Nanobody variants against an AraC family transcriptional regulator from Galbibacter marinus

Target sequence, possibly one domain of the protein: MSIYLYMQTTLYQSKYQRLGCIPFYSDSLELLNNPEYDQYIKIVYAPKGVRLRVDFNEYYCQVPTLFFVSPNQYLHFMELAGHGYLIYKPERKTH

Starting nanobody (VHH) sequence: EVQLVESGGGVVQPGGSLRLSCVASRIIVSLRVMAWYRQTPGNQRDWLATILPGGLLLYADSVKGRFTVSRDNAKNTVYLQMNSLRPEDTALYYCRDQTENYWGQGTLVTVSS

Co-folded model of the target and the binder:
Amino acid sequence: MSIYLYMQTTLYQSKYQRLGCIPFYSDSLELLNNPEYDQYIKIVYAPKGVRLRVDFNEYYCQVPTLFFVSPNQYLHFMELAGHGYLIYKPERKTH
Amino acid sequence: EVQLVESGGGVVQPGGSLRLSCVASRIIVSLRVMAWYRQTPGNQRDWLATILPGGLLLYADSVKGRFTVSRDNAKNTVYLQMNSLRPEDTALYYCRDQTENYWGQGTLVTVSS
Repeated sequence: MSIYLYMQTTLYQSKYQRLGCIPFYSDSLELLNNPEYDQYIKIVYAPKGVRLRVDFNEYYCQVPTLFFVSPNQYLHFMELAGHGYLIYKPERKTH
Repeated sequence: EVQLVESGGGVVQPGGSLRLSCVASRIIVSLRVMAWYRQTPGNQRDWLATILPGGLLLYADSVKGRFTVSRDNAKNTVYLQMNSLRPEDTALYYCRDQTENYWGQGTLVTVSS
């Protein structure tokens, strides 16, 4: 079972907290730069070759790297490579 | 073996509508990140829309407000409702299981007078 399938199965069985996980590839740039994620807590698993910016710092990943991004931080992907994951915590229903 | 079979493509006039279907086998679409892409000759496939297991819907700017992705879990099927079609929407449309990186063979949509 891939780590993605395990995470999705576990999250669907929980009533208290959900995490989303978007696998990405080199062709996923517009998908990942979607403003839908701007206010979510995000974790990026970025393989070698990914170029991204967090706030004022640009990163060119020379090894697989994890980025932890708070909701009000700026995140922008400039180049994608390999097979990575955008993991995010969607808003809970408040009502 | 996983199969994704697109259907519903055809020839339509500008301003028209089409609904594409993607019937999946050997995966459960409600547990996968399912997406629609399209491709014109000589170009890379462009991402259009994604539906996540939790129900989040995401759209490319070029189709937002005109296209709607949805799924019917009982039929193990993902749909793309395309409204207000334009000539630039002419392309081969692919369904993708983005979780395991499977592609369908595509269904052709032609928008012309």

The site spans the target's strands (I22, P23, Y88), loops (Y25, D27, N34) and helices (E30, L31, E36, Y37). At the start, the binder's CDR3 lies against target Y25 and D27, its CDR2 against I22, E36 and Y88, and its framework W47 against E30 and L31. Numbering is sequential along each chain, not by an antibody scheme.

All structures and effects on binding here come from computation, and none has been measured. Each variant is built on and compared with the running best, initially the starting design, and its edits are dropped unless stated otherwise.

1. What does P53->Q/R96->S/T99->V do across CDR2 and CDR3? Prediction: Affinity is expected to fall sharply, and the variant cannot be placed reliably. Binder R96 forms a salt bridge with target D27 and rests on Y25, while binder T99 meets target Y4 and L5. Serine is too short and uncharged to replace arginine, a plausible cause, though the edits are not separated.

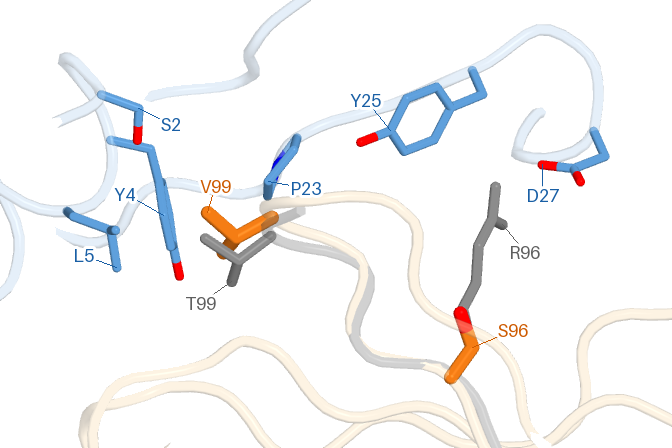
T99->V and R96->S near target Y4, Y25 and D27, overlaid on the earlier pose, with old side chains gray, new ones orange and target residues blue. These views use one predicted model apiece and draw its polar contacts as dashes; a bond that most other predictions lack is treated as absent in the text.

2. How does G55->P/L56->W/Y59->R fare in CDR2? Prediction: The modelled interaction gets weaker. The bulky binder W56 lies on target L19, G20 and P90 instead of E36 and Y88, and binder L52 also leaves Y88. Binder R59 gains a backbone hydrogen bond to target N34, and P55 has no lasting contact. Moving off target Y88 may be the cost.

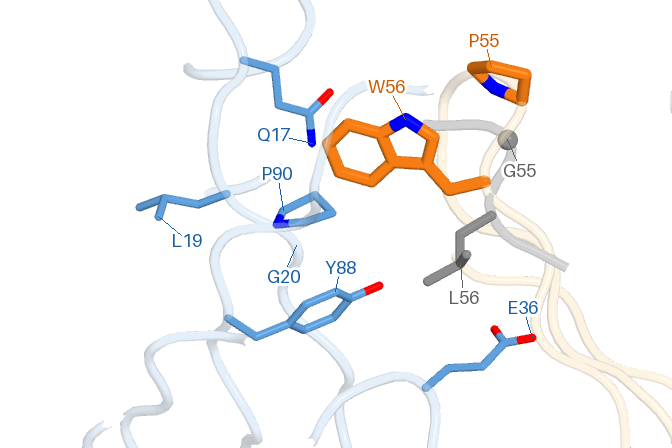
L56->W and G55->P with target L19, G20, E36, Y88 and P90.

3. What follows from Q98->Y/N101->G in CDR3? Prediction: The calculation strongly disfavors it and finds no dependable pose. Both original residues lie against target Y25, and binder Q98 also hydrogen-bonds to the backbone of target P23. A rigid ring may fit poorly here, while glycine removes a contacting side chain.

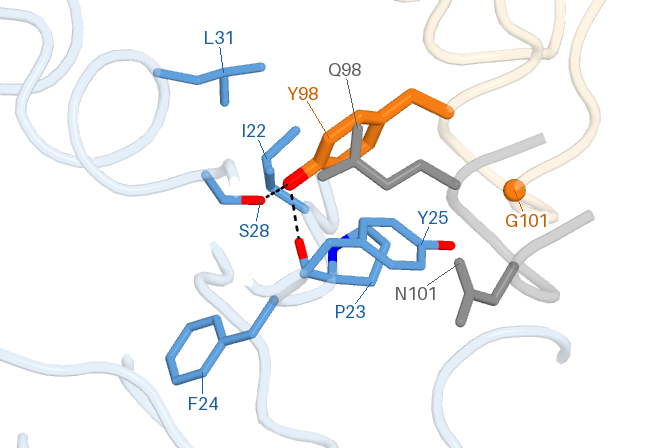
Q98->Y and N101->G with target P23, F24 and Y25.

4. What about L31->N/L56->M/N101->F, one edit per CDR? Prediction: This is expected to be a weaker binder. Binder N31 gives up leucine's contact with target Y12, and M56 trades target E36 for Y40 while keeping Y88. Binder F101 touches target Y4, Y25 and H83, but Q98 no longer packs against Y25. The added hydrophobic contacts apparently do not repay the losses.

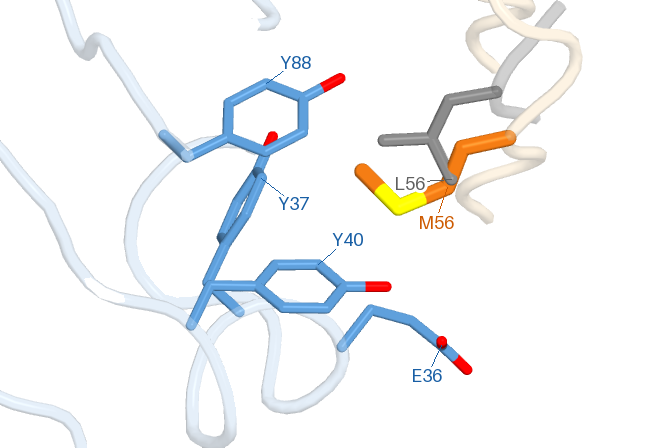
L56->M with target E36, Y37, Y40 and Y88.

5. How does L52->E/L56->H affect CDR2? Prediction: It is expected to enhance affinity. Binder E52 keeps leucine's packing on target I22 and Y88 and adds hydrogen bonds to target Y37 and Y88. Binder H56 also hydrogen-bonds to target Y88 and packs against it and Y40. Tyrosine offers both a ring and a hydroxyl, so side chains that pack and hydrogen-bond probably suit this patch. Both edits enter the running best.

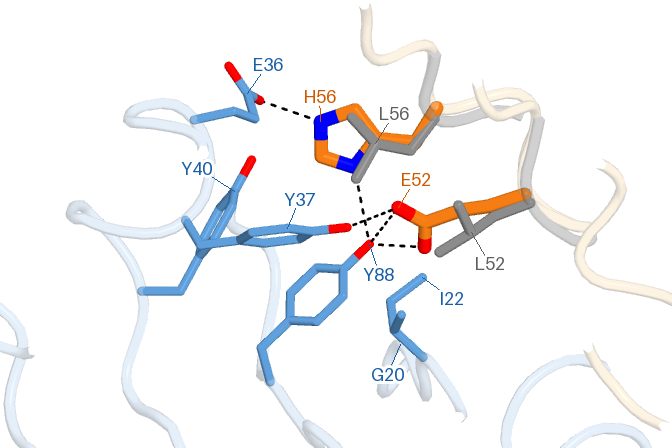
L52->E and L56->H with target I22, Y37, Y40 and Y88.

6. What comes of L31->I/T50->I/Q98->L, spread over the three CDRs? Prediction: Computed affinity is higher. Binder I31 reaches target Y12, and I50 settles on target L31, which threonine only grazes. Binder L98 loses the hydrogen bond to target P23 but keeps its packing and backbone bond with Y25. The pose shifts, costing a few contacts, including binder E52's bond to target Y37. Better hydrophobic packing may outweigh these losses. All three edits are carried forward.

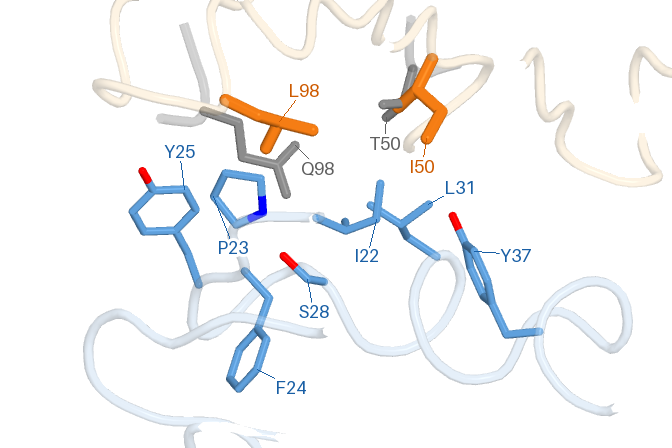
Q98->L and T50->I with target P23, Y25 and L31.

7. What is the effect of E52->M/T99->M/N101->V in CDR2 and CDR3? Prediction: The modelled interaction gets much weaker, and the pose is uncertain. Methionine cannot reproduce binder E52's hydrogen bond to target Y88. That may matter, but so may the changes at binder 99 and 101, both beside target Y25.

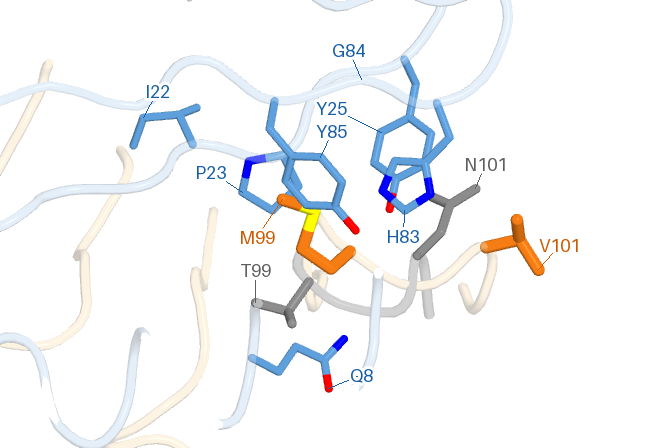
T99->M and N101->V near target P23, Y25 and H83, overlaid on the earlier pose.

8. How does G54->N/N101->G fare in CDR2 and CDR3? Prediction: It is expected to reduce affinity. Binder N54 only brushes target Y12 and Q17, while G101 swaps packing on target Y25 for a backbone hydrogen bond. Other contacts appear, including a bond from binder Y37 to target D27, so the contacts do not clearly explain the drop.

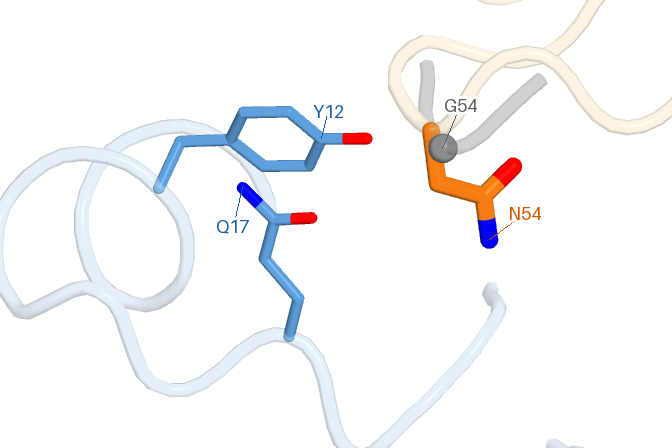
G54->N with target Y12 and Q17.

9. What does R32->Q/R96->V do in CDR1 and CDR3? Prediction: Computed affinity is far lower, with no trustworthy pose. Binder R32 has no stable target contact in the running best, whereas R96 pairs with target D27. Losing that salt bridge is the likelier cause.

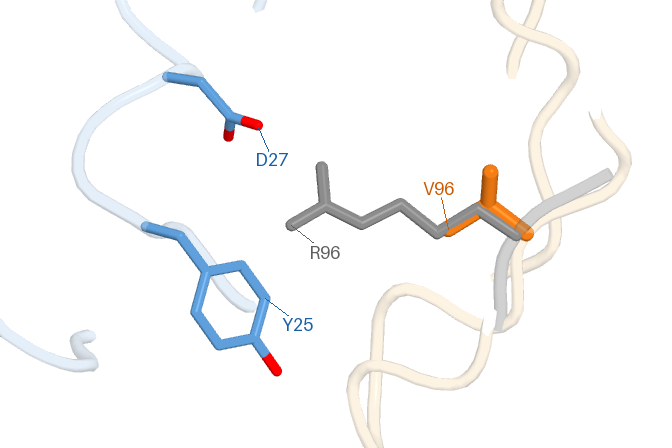
R96->V near target Y25 and D27, overlaid on the earlier pose.

10. What about V33->K/P53->K in CDR1 and CDR2? Prediction: A much weaker binder is expected, and its placement is unresolved. Binder V33 sits on target P23, a nonpolar surface that probably suits a long, charged lysine poorly. Binder P53 makes no regular contact, but replacing it could alter the loop's shape.

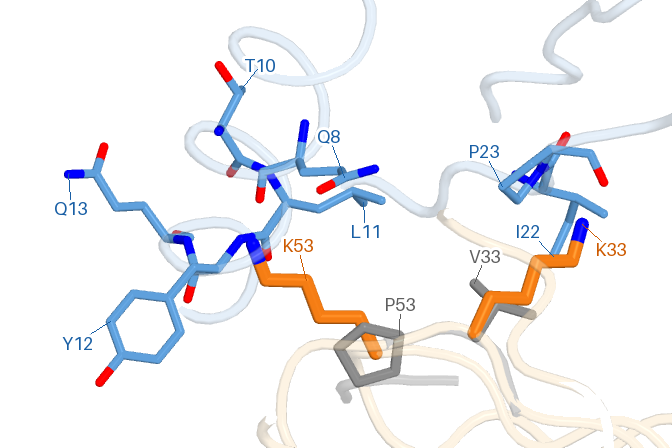
V33->K and P53->K near target Y12, I22 and P23, overlaid on the earlier pose.

11. What follows from I31->V/T99->D/E100->D in CDR1 and CDR3? Prediction: It is heavily disfavored by the calculation, which settles on no pose. Valine shortens the binder side chain touching target Y12. Binder T99 and E100 only skim the surface around target Y25, and an extra negative charge near this largely nonpolar patch may be costly.

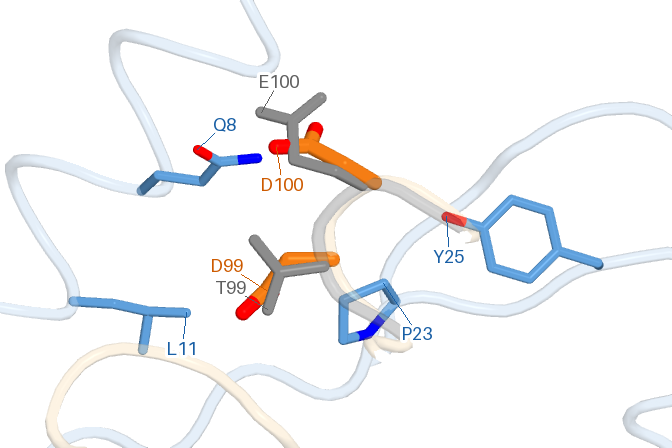
T99->D and E100->D near target P23 and Y25, overlaid on the earlier pose.

12. How does CDR3 respond to R96->Y/L98->I/E100->V? Prediction: Affinity is expected to drop steeply, and no reliable pose emerges. Tyrosine cannot form a salt bridge with target D27. Isoleucine, branched close to the backbone, may also disturb how binder 98 meets target Y25.

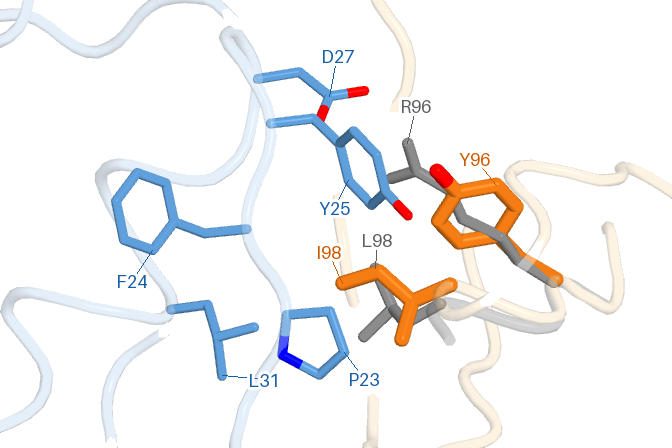
L98->I and R96->Y near target Y25 and D27, overlaid on the earlier pose.

13. And R96->N/L98->P in the same loop? Prediction: The modelled interaction gets far weaker, with the pose in doubt. Asparagine offers target D27 no countercharge. Proline constrains the backbone and lacks an amide hydrogen, which could disrupt binder 98's backbone bond to target Y25.

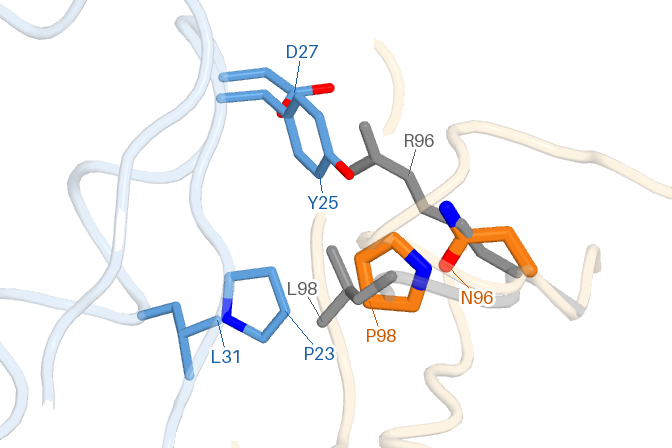
L98->P and R96->N near target Y25 and D27, overlaid on the earlier pose.

14. What comes of P53->V/T99->V/E100->H in CDR2 and CDR3? Prediction: Computed affinity is lower. Binder V99 packs against target Y4, while V53 and H100 make only glancing contacts. Binder I50 and L98 gain target I22 and P23, respectively, so the contacts leave the decline unexplained.

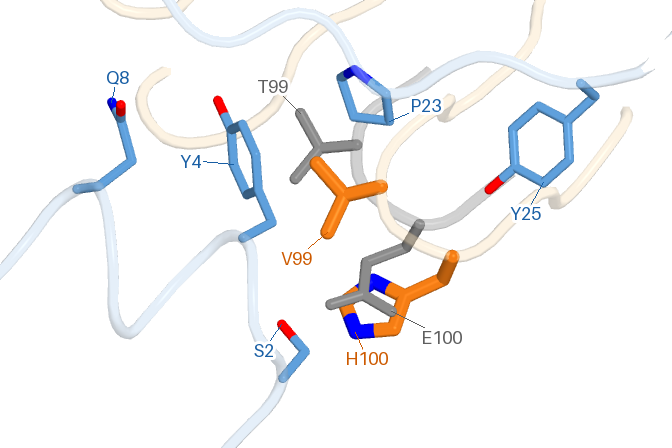
T99->V and E100->H with target Y4, P23 and Y25.

15. What does R96->D/E100->K/N101->Y do in CDR3? Prediction: It is expected to reduce affinity greatly, and the variant has no settled pose. Binder D96 would put a negative charge beside target D27, likely turning attraction into repulsion. Neither the lysine nor the tyrosine evidently compensates.

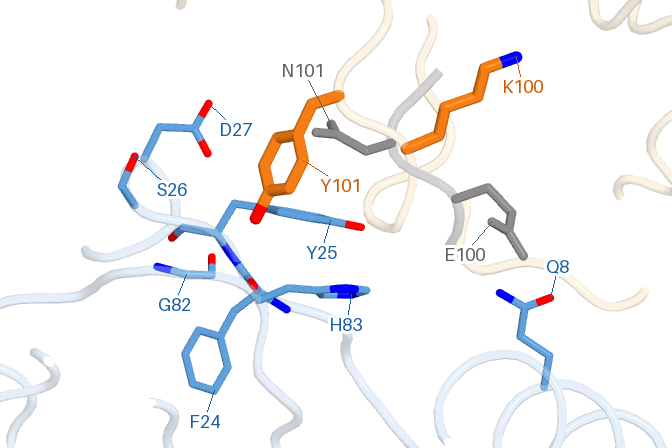
N101->Y and E100->K near target Y25, D27 and H83, overlaid on the earlier pose.

16. How does I28->D/L98->M/T99->L fare in CDR1 and CDR3? Prediction: This is expected to be a stronger binder. Binder M98 covers target P23 as well as Y25 and retains its backbone bond. Binder L99 packs on target P23 and adds another backbone bond to Y25, and framework Y37 hydrogen-bonds to target D27. Since binder D28 makes no lasting contact, the closer CDR3 fit is the likely source. All three edits join the running best.

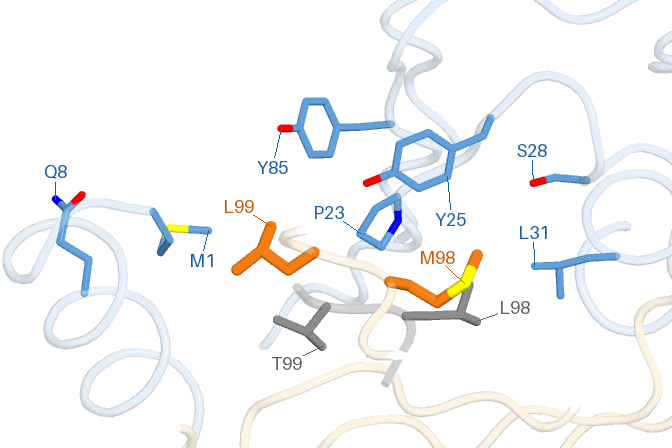
T99->L and L98->M with target P23 and Y25.

17. What about V33->A/L58->M/L99->I, one edit per CDR? Prediction: The modelled interaction gets much weaker. Binder A33 loses target I22 and scarcely reaches P23. Binder I99 meets target Y4 and Q8 instead of P23 and loses the backbone bond to Y25. Binder M58 keeps leucine's contacts, though H56 loses a hydrogen bond to target E36. Uncovering target P23 plausibly does much of the damage.

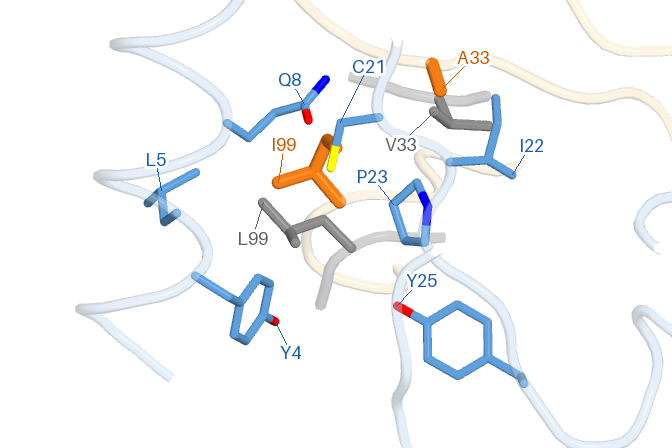
L99->I and V33->A with target Y4, Q8, I22, P23 and Y25.

18. What follows from I31->L/E52->I/E100->P across the CDRs? Prediction: Computed affinity is much lower, and the pose cannot be trusted. Binder I31 and E100 hardly touch the target, whereas E52 hydrogen-bonds to target Y88, which isoleucine's side chain cannot do. Proline may also distort CDR3.

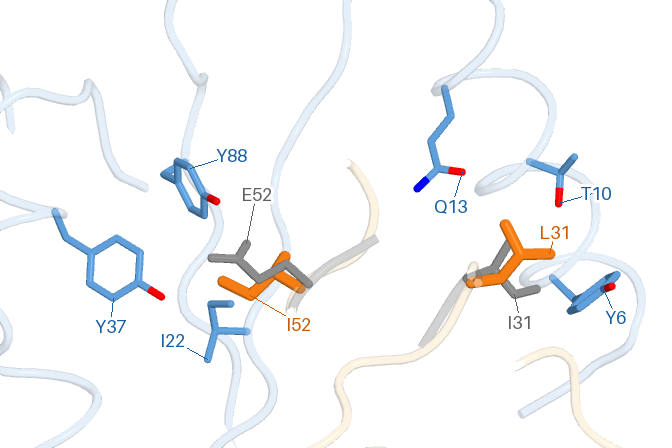
E52->I and I31->L near target Q13, I22, Y37 and Y88, overlaid on the earlier pose.

19. What is the effect of H56->Y/R96->Y/M98->L in CDR2 and CDR3? Prediction: The calculation strongly disfavors it and gives no convincing pose. Leucine at binder 98 is tolerated in variant 6, so suspicion falls on the tyrosines. One removes the salt bridge to target D27, and the other replaces a histidine bonded to target E36 and Y88.

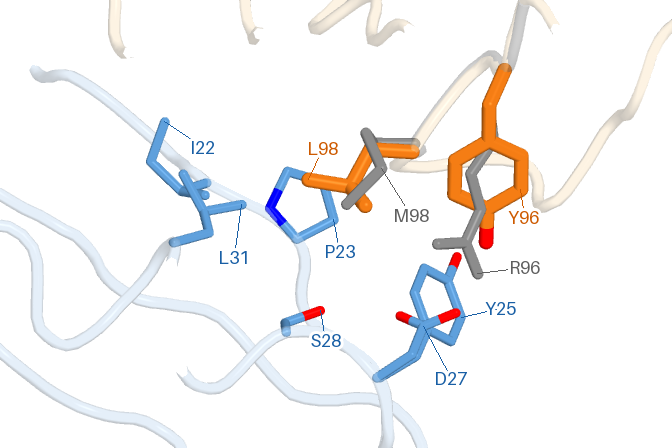
M98->L and R96->Y near target P23, Y25 and D27, overlaid on the earlier pose.

The overall best is variant 16, which also carries the edits of variants 5 and 6. Its predicted affinity is far higher than the starting design's, and its interface is modelled with confidence.

Final sequence: EVQLVESGGGVVQPGGSLRLSCVASRIDVSIRVMAWYRQTPGNQRDWLAIIEPGGHLLYADSVKGRFTVSRDNAKNTVYLQMNSLRPEDTALYYCRDMLENYWGQGTLVTVSS

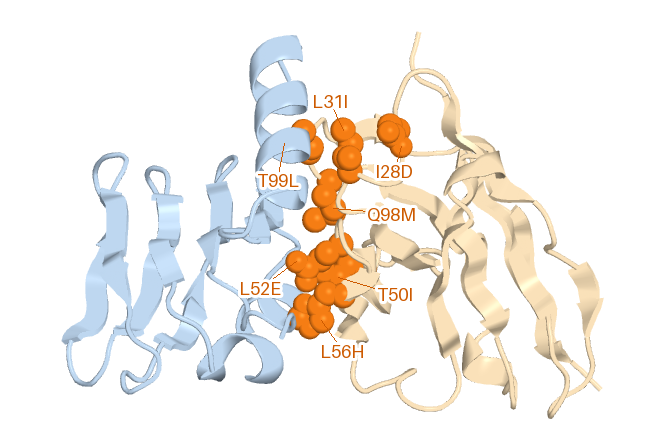
The final complex, with the target pale blue, the binder pale orange and side chains that differ from the start as orange spheres.

What does this target want from a binder? The predictions favor arginine at binder 96, paired with target D27, which binder Y37 also hydrogen-bonds. Around target I22, P23 and Y25, they favor nonpolar side chains: valine at binder 33, methionine at 98 and leucine at 99, the last two also bonding to Y25 through their backbones. At target Y88, they favor residues that can both pack and hydrogen-bond, as binder E52 and H56 do. Binder W47 and I50 cover target L31, and binder L58 rests on target N34, E36 and Y37.

The predictions argue most consistently against replacing binder R96, since every such variant loses a reliable pose. They also disfavor returning 52 to a nonpolar residue, placing alanine or lysine at 33, and putting proline in CDR3. Every variant combines edits, so these preferences for single positions remain inferences.